Researcher: The target is a DUF1844 domain-containing protein from the PVC group.

Target sequence: MNNNQEYDSTNEANAALFMHLVMTLATSALQHLGKIVNPTTQKAEVHLDAAQATIDMLDMLEVKTRGNLDPDESKMLKDTLTSLKLNYVETLQAAPATTPPPAAEEKPTGQAEPQIEQGAPKDGREARFHKTY

Starting minibinder: SRERAERNAKGIISIPIKAFIKFFKKIGAKELLQKALELREKLKTAKGLEKYQILVDLMNLLLEFIRQVREKMNN

Modeller: All structures and binding outcomes here are computed predictions, not measurements.

Researcher: In the first trial, what happens to binding if we go with M59I and F65M?

Modeller: Predicted binding gets far weaker. On binder helix 3, I59 keeps target H20 and M23 but loses T24, while M65 keeps target E12 but loses A16. Binder Y52 also leaves target T27. Thinner packing may be the cause, though neither mutation is tested alone.

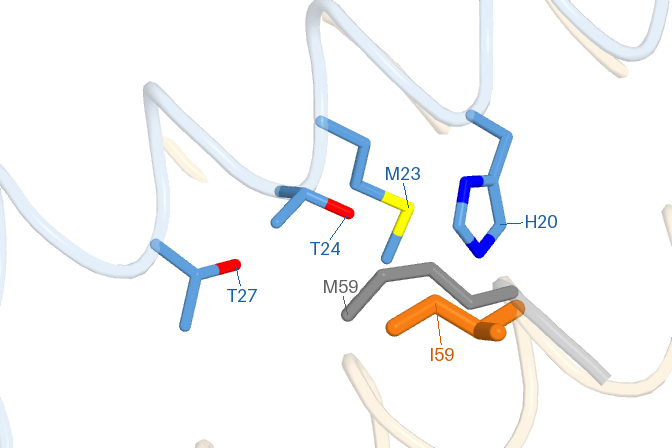
M59I beside target H20, M23, T24 and T27, with the old side chain gray, the new one orange and target residues blue. In every panel, a dashed line is a polar contact in that particular model; some don't hold up in repeat predictions, and the text doesn't count them.

Researcher: If L49M were made, would you call the result a stronger or weaker binder?

Modeller: Neither; it is predicted to be comparable, so the parent stays. Either side chain on helix 3 rests against V37 and P39 in a target loop, which seems to accept both hydrophobic shapes.

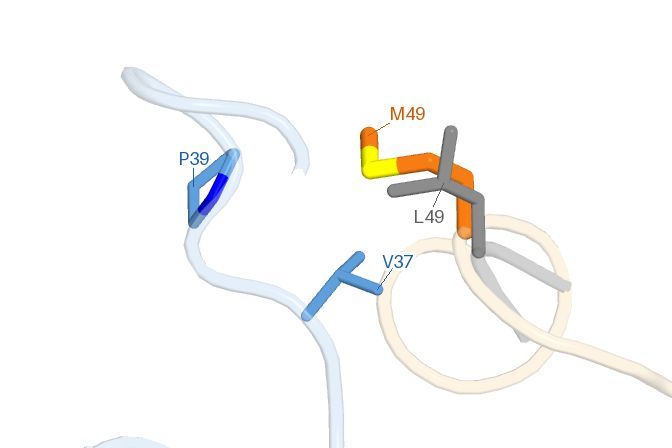
L49M with target V37 and P39.

Researcher: Is Y52F an upgrade?

Modeller: No, a predicted downgrade. This helix 3 ring keeps target T27 and P39 and adds Q31 and I36, so the contacts don't explain the drop. The mutation removes only a hydroxyl, which suggests that this polar group is useful.

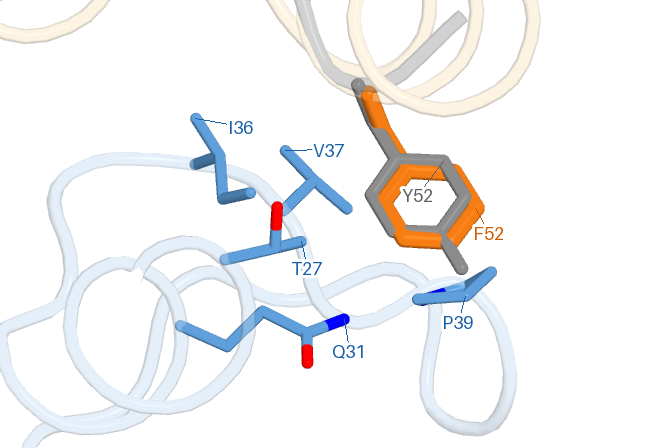
Y52F among target T27, Q31, I36, V37 and P39.

Researcher: What's L55N likely to do to binding?

Modeller: Likely diminish it greatly. Leucine on helix 3 lies against target T27. Asparagine hydrogen-bonds to that threonine and touches target M23, while binder Y52 loses target T27. The new bond probably cannot repay the cost of taking an amide out of water.

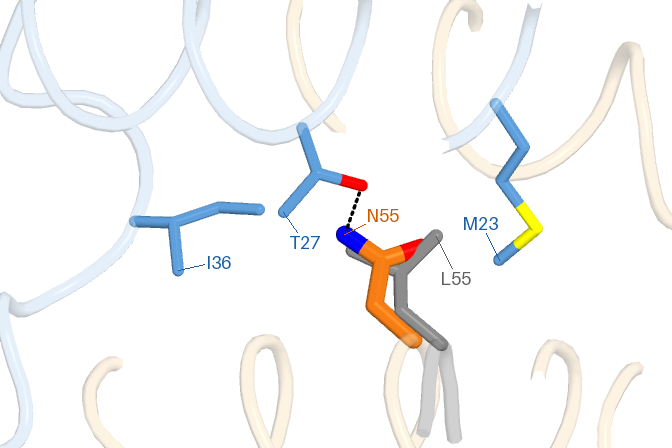
L55N near target M23, T27 and I36.

Researcher: Is the interaction with the target likely to be reinforced by A5D and N8Y?

Modeller: No, likely undermined. On helix 1, D5 forms a salt bridge with target K35, which alanine only grazes. Binder N8 hydrogen-bonds to target N87 and E90; tyrosine touches both but bonds only to E90. That loss may matter, but the two effects can't be separated.

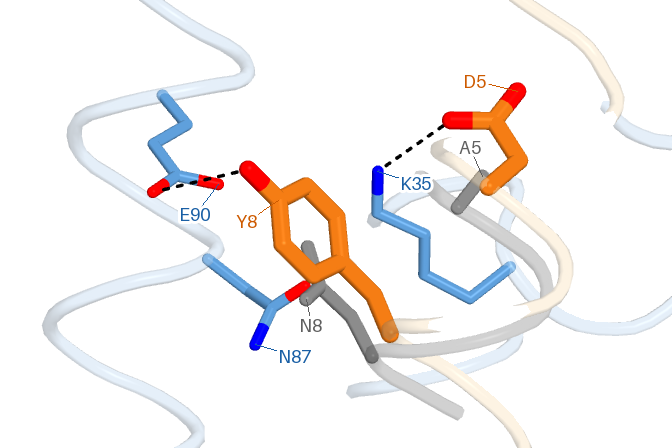
N8Y and A5D with target K35, N87 and E90.

Researcher: Could L55R with L62M give the binder a tighter hold on the target?

Modeller: No, a much looser predicted hold. R55 keeps target T27, hydrogen-bonds to it and adds M23 and I36. Further along helix 3, L62 covers target A16, M19 and H20, whereas methionine meets only A16. Either a partly buried charge or the lost packing could be responsible.

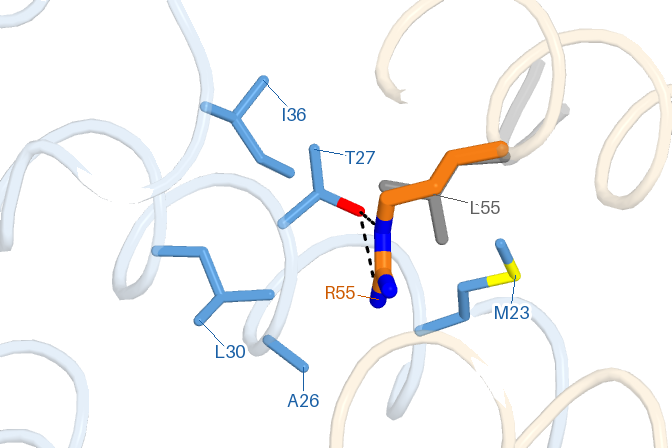
L55R among target M23, A26, T27, L30 and I36.

Researcher: What happens to binding if we go with L58W?

Modeller: It is predicted to get far weaker. Leucine on helix 3 sits against target M23. The tryptophan variant can't be placed reliably, so its contacts are unknown; the ring may simply be too large.

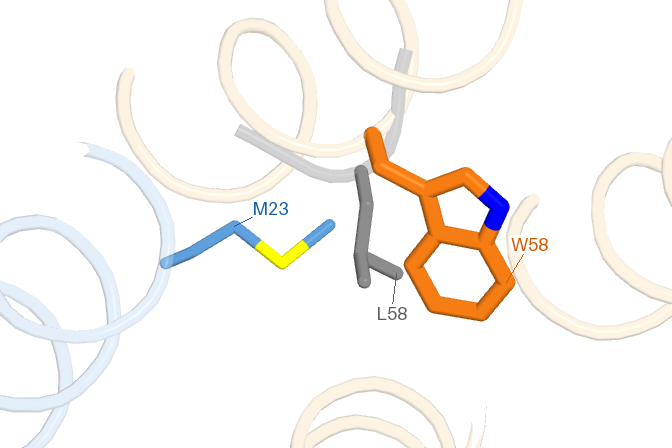
L58W beside target M23.

Researcher: With I12W and K22T, would you call the binder stronger or weaker?

Modeller: Weaker, by prediction. On helix 1, I12 fits among target L30, L84 and N87, but tryptophan retains only L30. T22 gives up lysine's salt bridge to target D72 and hardly reaches it. Either loss could account for the result.

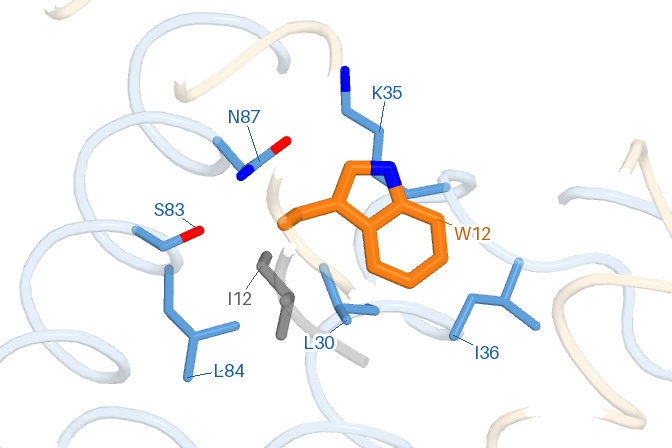
I12W with target L30, K35, I36, S83, L84 and N87.

Researcher: Is A9Y an upgrade?

Modeller: No, a computed downgrade. Both residues contact target K35 from helix 1, so the contacts offer no explanation. Perhaps a large ring is awkward beside that target loop.

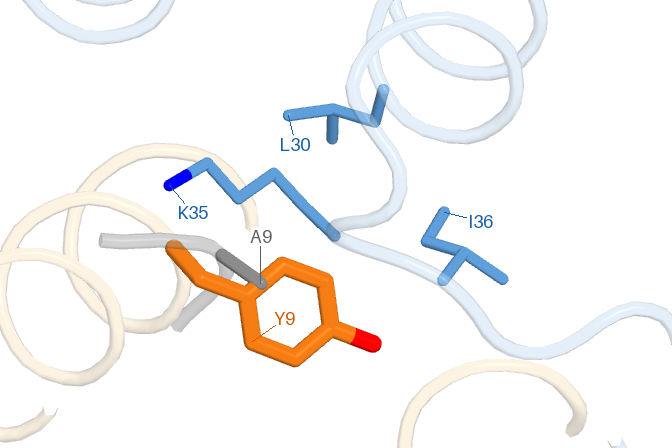
A9Y near target L30, K35 and I36.

Researcher: What are I27T and I66V likely to do to binding?

Modeller: Likely enhance it, and both enter the parent. Binder T27 on helix 1 touches target E12 as isoleucine does. On helix 3, V66 keeps target L17 and trades A16 for A13, while binder L55 gains target I36. Threonine may suit an acidic neighbour, or valine may fit more easily, but neither can be credited alone.

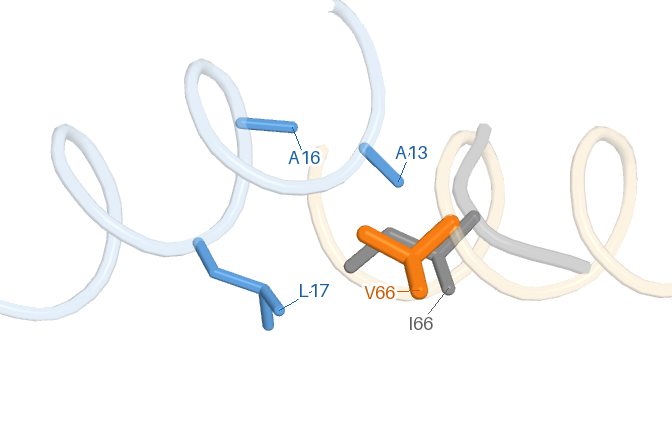
I66V against target A13, A16 and L17.

Researcher: Is the interaction likely to be reinforced by F65W?

Modeller: No, likely undermined. Tryptophan keeps target E12 and A16 and adds A13, and binder I12 gains target N87. However, binder F23 loses target A15, and binder M73 loses target S9. The bigger ring may disturb its neighbours' fit.

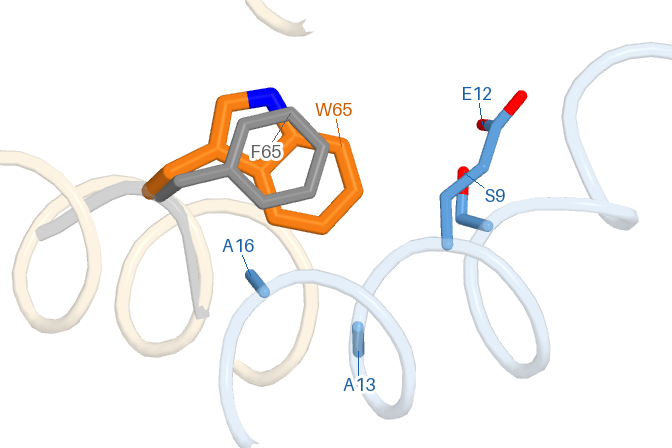
F65W with target S9, E12, A13 and A16.

Researcher: Could G48V and Y52I give the binder a tighter hold?

Modeller: No, the modelled hold is looser. In a binder loop, V48 leans on target V37, which glycine scarcely meets. I52 exchanges target T27 and P39 for I36 and V37, and binder F20 gains target M76. Given Y52F, losing tyrosine is a plausible cause, though replacing a flexible glycine may contribute.

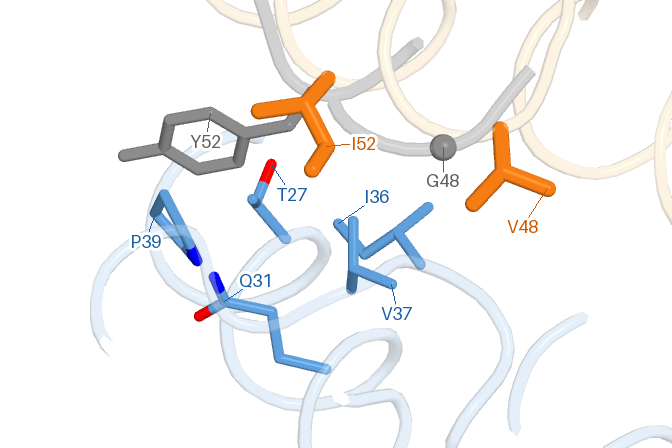
Y52I and G48V among target T27, Q31, I36, V37 and P39.

Researcher: What happens to binding if we go with A5S and M59Q?

Modeller: Nothing really; the prediction is roughly unchanged, and neither is kept. S5 settles against target E90, which alanine only brushes, and binder I12 gains target N87. M59 lies across target H20, M23 and T24; glutamine still touches M23, makes a backbone hydrogen bond with H20 and bonds to target T24 and T27. Those bonds may offset the lost packing.

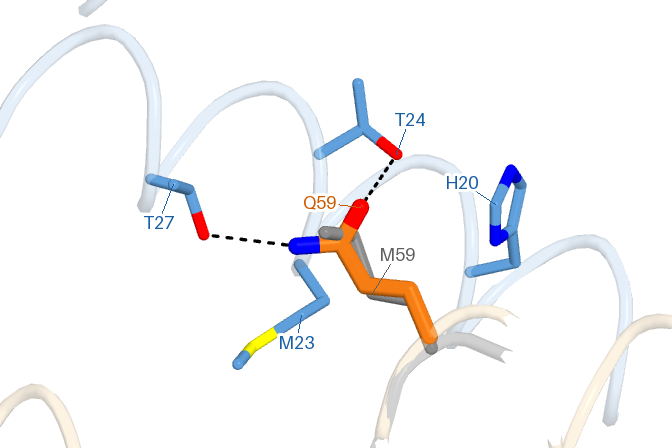
M59Q beside target H20, M23, T24 and T27.

Researcher: If F20L were made, would the binder be stronger or weaker?

Modeller: Stronger in the prediction, and it joins the parent. Phenylalanine on helix 1 presses on target M19 and M23, while leucine only skims them. Binder I12 gains target N87 but loses S83 and L84, and binder L55 loses target M23. These contacts don't explain the gain; relief of crowding is one possibility.

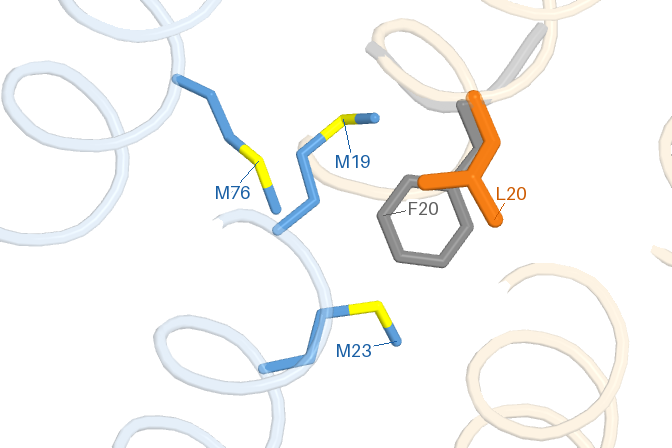
F20L near target M19, M23 and M76.

Researcher: Is M73Y an upgrade?

Modeller: No, more of a predicted sidegrade, so methionine stays. Near the end of helix 3, the contact moves from target S9 to E6, apparently an even trade at the interface's edge.

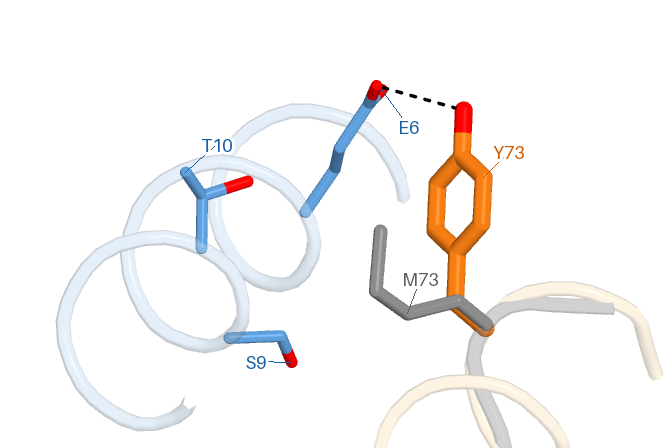
M73Y with target E6, S9 and T10.

Researcher: What are F23Y and K26I likely to do to binding?

Modeller: Likely diminish it sharply. On helix 1, F23 covers target A15, A16 and M19, but tyrosine meets only E12. I26 forfeits lysine's salt bridge to target D72 and just grazes E12. The binder shifts: its I15 and P16 gain target M76 while its A19 loses it, its I12 trades target N87 for A26, and its K22 stops resting on target D72. A hydroxyl in a hydrophobic patch, the missing charge, or both could drive this.

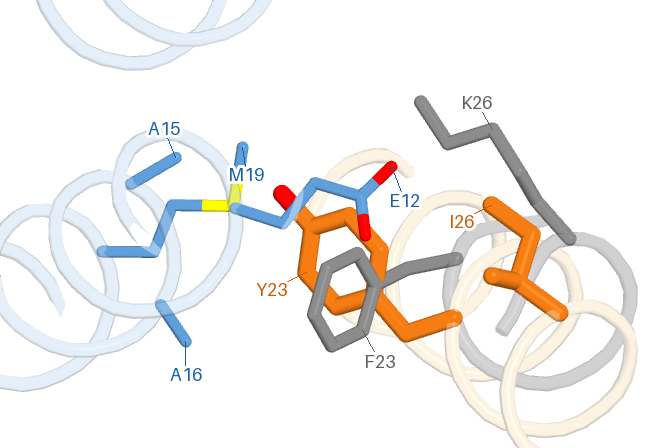
F23Y and K26I with target E12, A15, A16 and M19, the old binder overlaid on the new pose.

Researcher: Is the interaction likely to be reinforced by M59R and F65H?

Modeller: No, likely left as is, and the parent stands. R59 keeps methionine's partners and hydrogen-bonds to target T24. H65 loses target A16 but hydrogen-bonds to E12. Elsewhere, helix 1 gains contacts with target L30, S83 and L84, while binder L49, Y52 and L58 lose target V37, T27 and M23, respectively. Gains and losses may cancel.

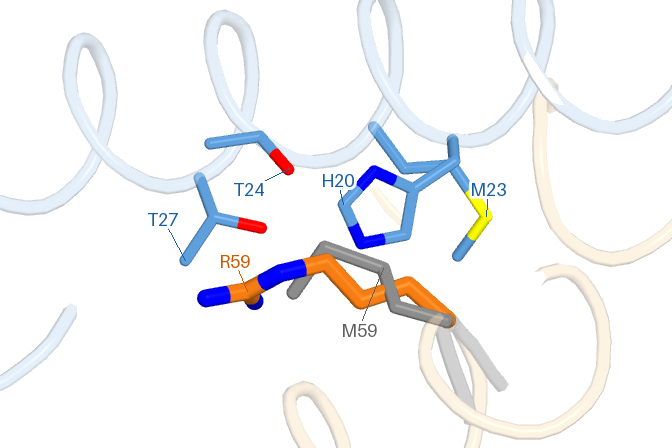
M59R beside target H20, M23, T24 and T27.

Researcher: Could A19L give the binder a tighter hold?

Modeller: No, the computed hold stays similar, so alanine remains. On helix 1, leucine keeps target M76 and adds M19, D72 and E73, and binder I12 and I15 gain contacts too. But binder K26 loses its salt bridge to target D72, and binder L49 and L58 lose packing, which may erase the benefit.

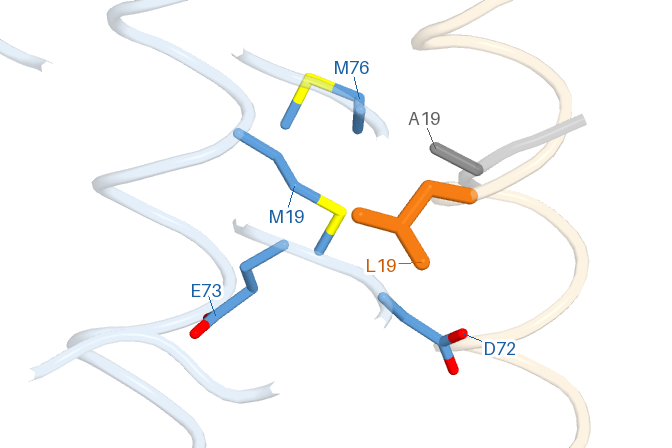
A19L among target M19, D72, E73 and M76.

Researcher: What happens to binding if we go with I12L and L62K?

Modeller: Predicted binding gets far weaker. L12 keeps target L30 and swaps N87 for T80, S83 and L84, with a backbone hydrogen bond to S83. K62 keeps target M19 and H20 but loses A16. A charge in leucine's largely hydrophobic site is a plausible cause, though this trial doesn't isolate it.

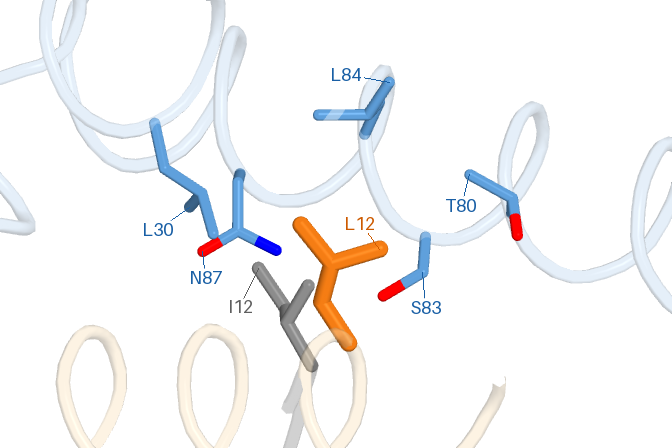
I12L with target L30, T80, S83, L84 and N87.

Researcher: Which design ranks best overall?

Modeller: The one carrying F20L, I27T and I66V. It is predicted to bind far better than the start, and its interface is modelled with confidence.

Final sequence: SRERAERNAKGIISIPIKALIKFFKKTGAKELLQKALELREKLKTAKGLEKYQILVDLMNLLLEFVRQVREKMNN

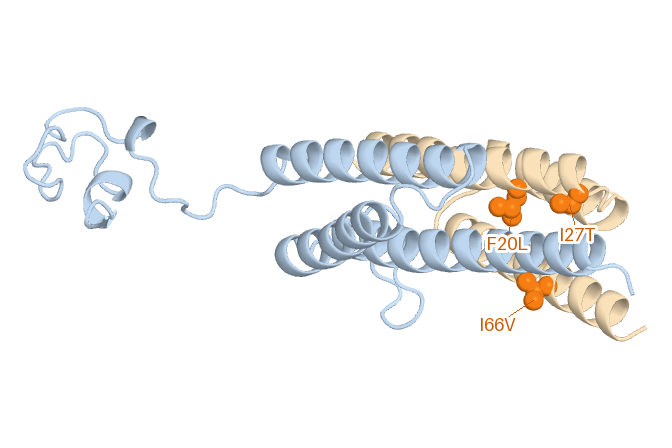
The whole final complex, with the target pale blue, the binder pale orange and side chains that differ from the start as orange spheres.

Researcher: What does this target want from a binder?

Modeller: The predictions favor two helices laying moderately sized hydrophobic side chains along the target, especially around its A16, M19 and M23. On binder helix 3, that means leucine at 55 and 58, with tyrosine at 52 beside the target loop. On helix 1, they prefer alanine to tyrosine at 9 and leucine to phenylalanine at 20.

Paired mutations give less direct support for binder I12, F23 and L62, and for binder T27 with V66. The same goes for the polar anchors: binder N8 hydrogen-bonding to target E90, and binder K22 and K26 forming salt bridges with target D72. In the pairs tried, binder position 59 tolerates long hydrogen-bonding side chains, and 65 tolerates histidine.

The predictions disfavor tryptophan at binder 58 or 65, asparagine at 55 and removing the hydroxyl at 52, and probably a charge at 55 or 62. Extra bulk is not rewarded merely for adding contacts: every mutation carried forward makes a side chain smaller.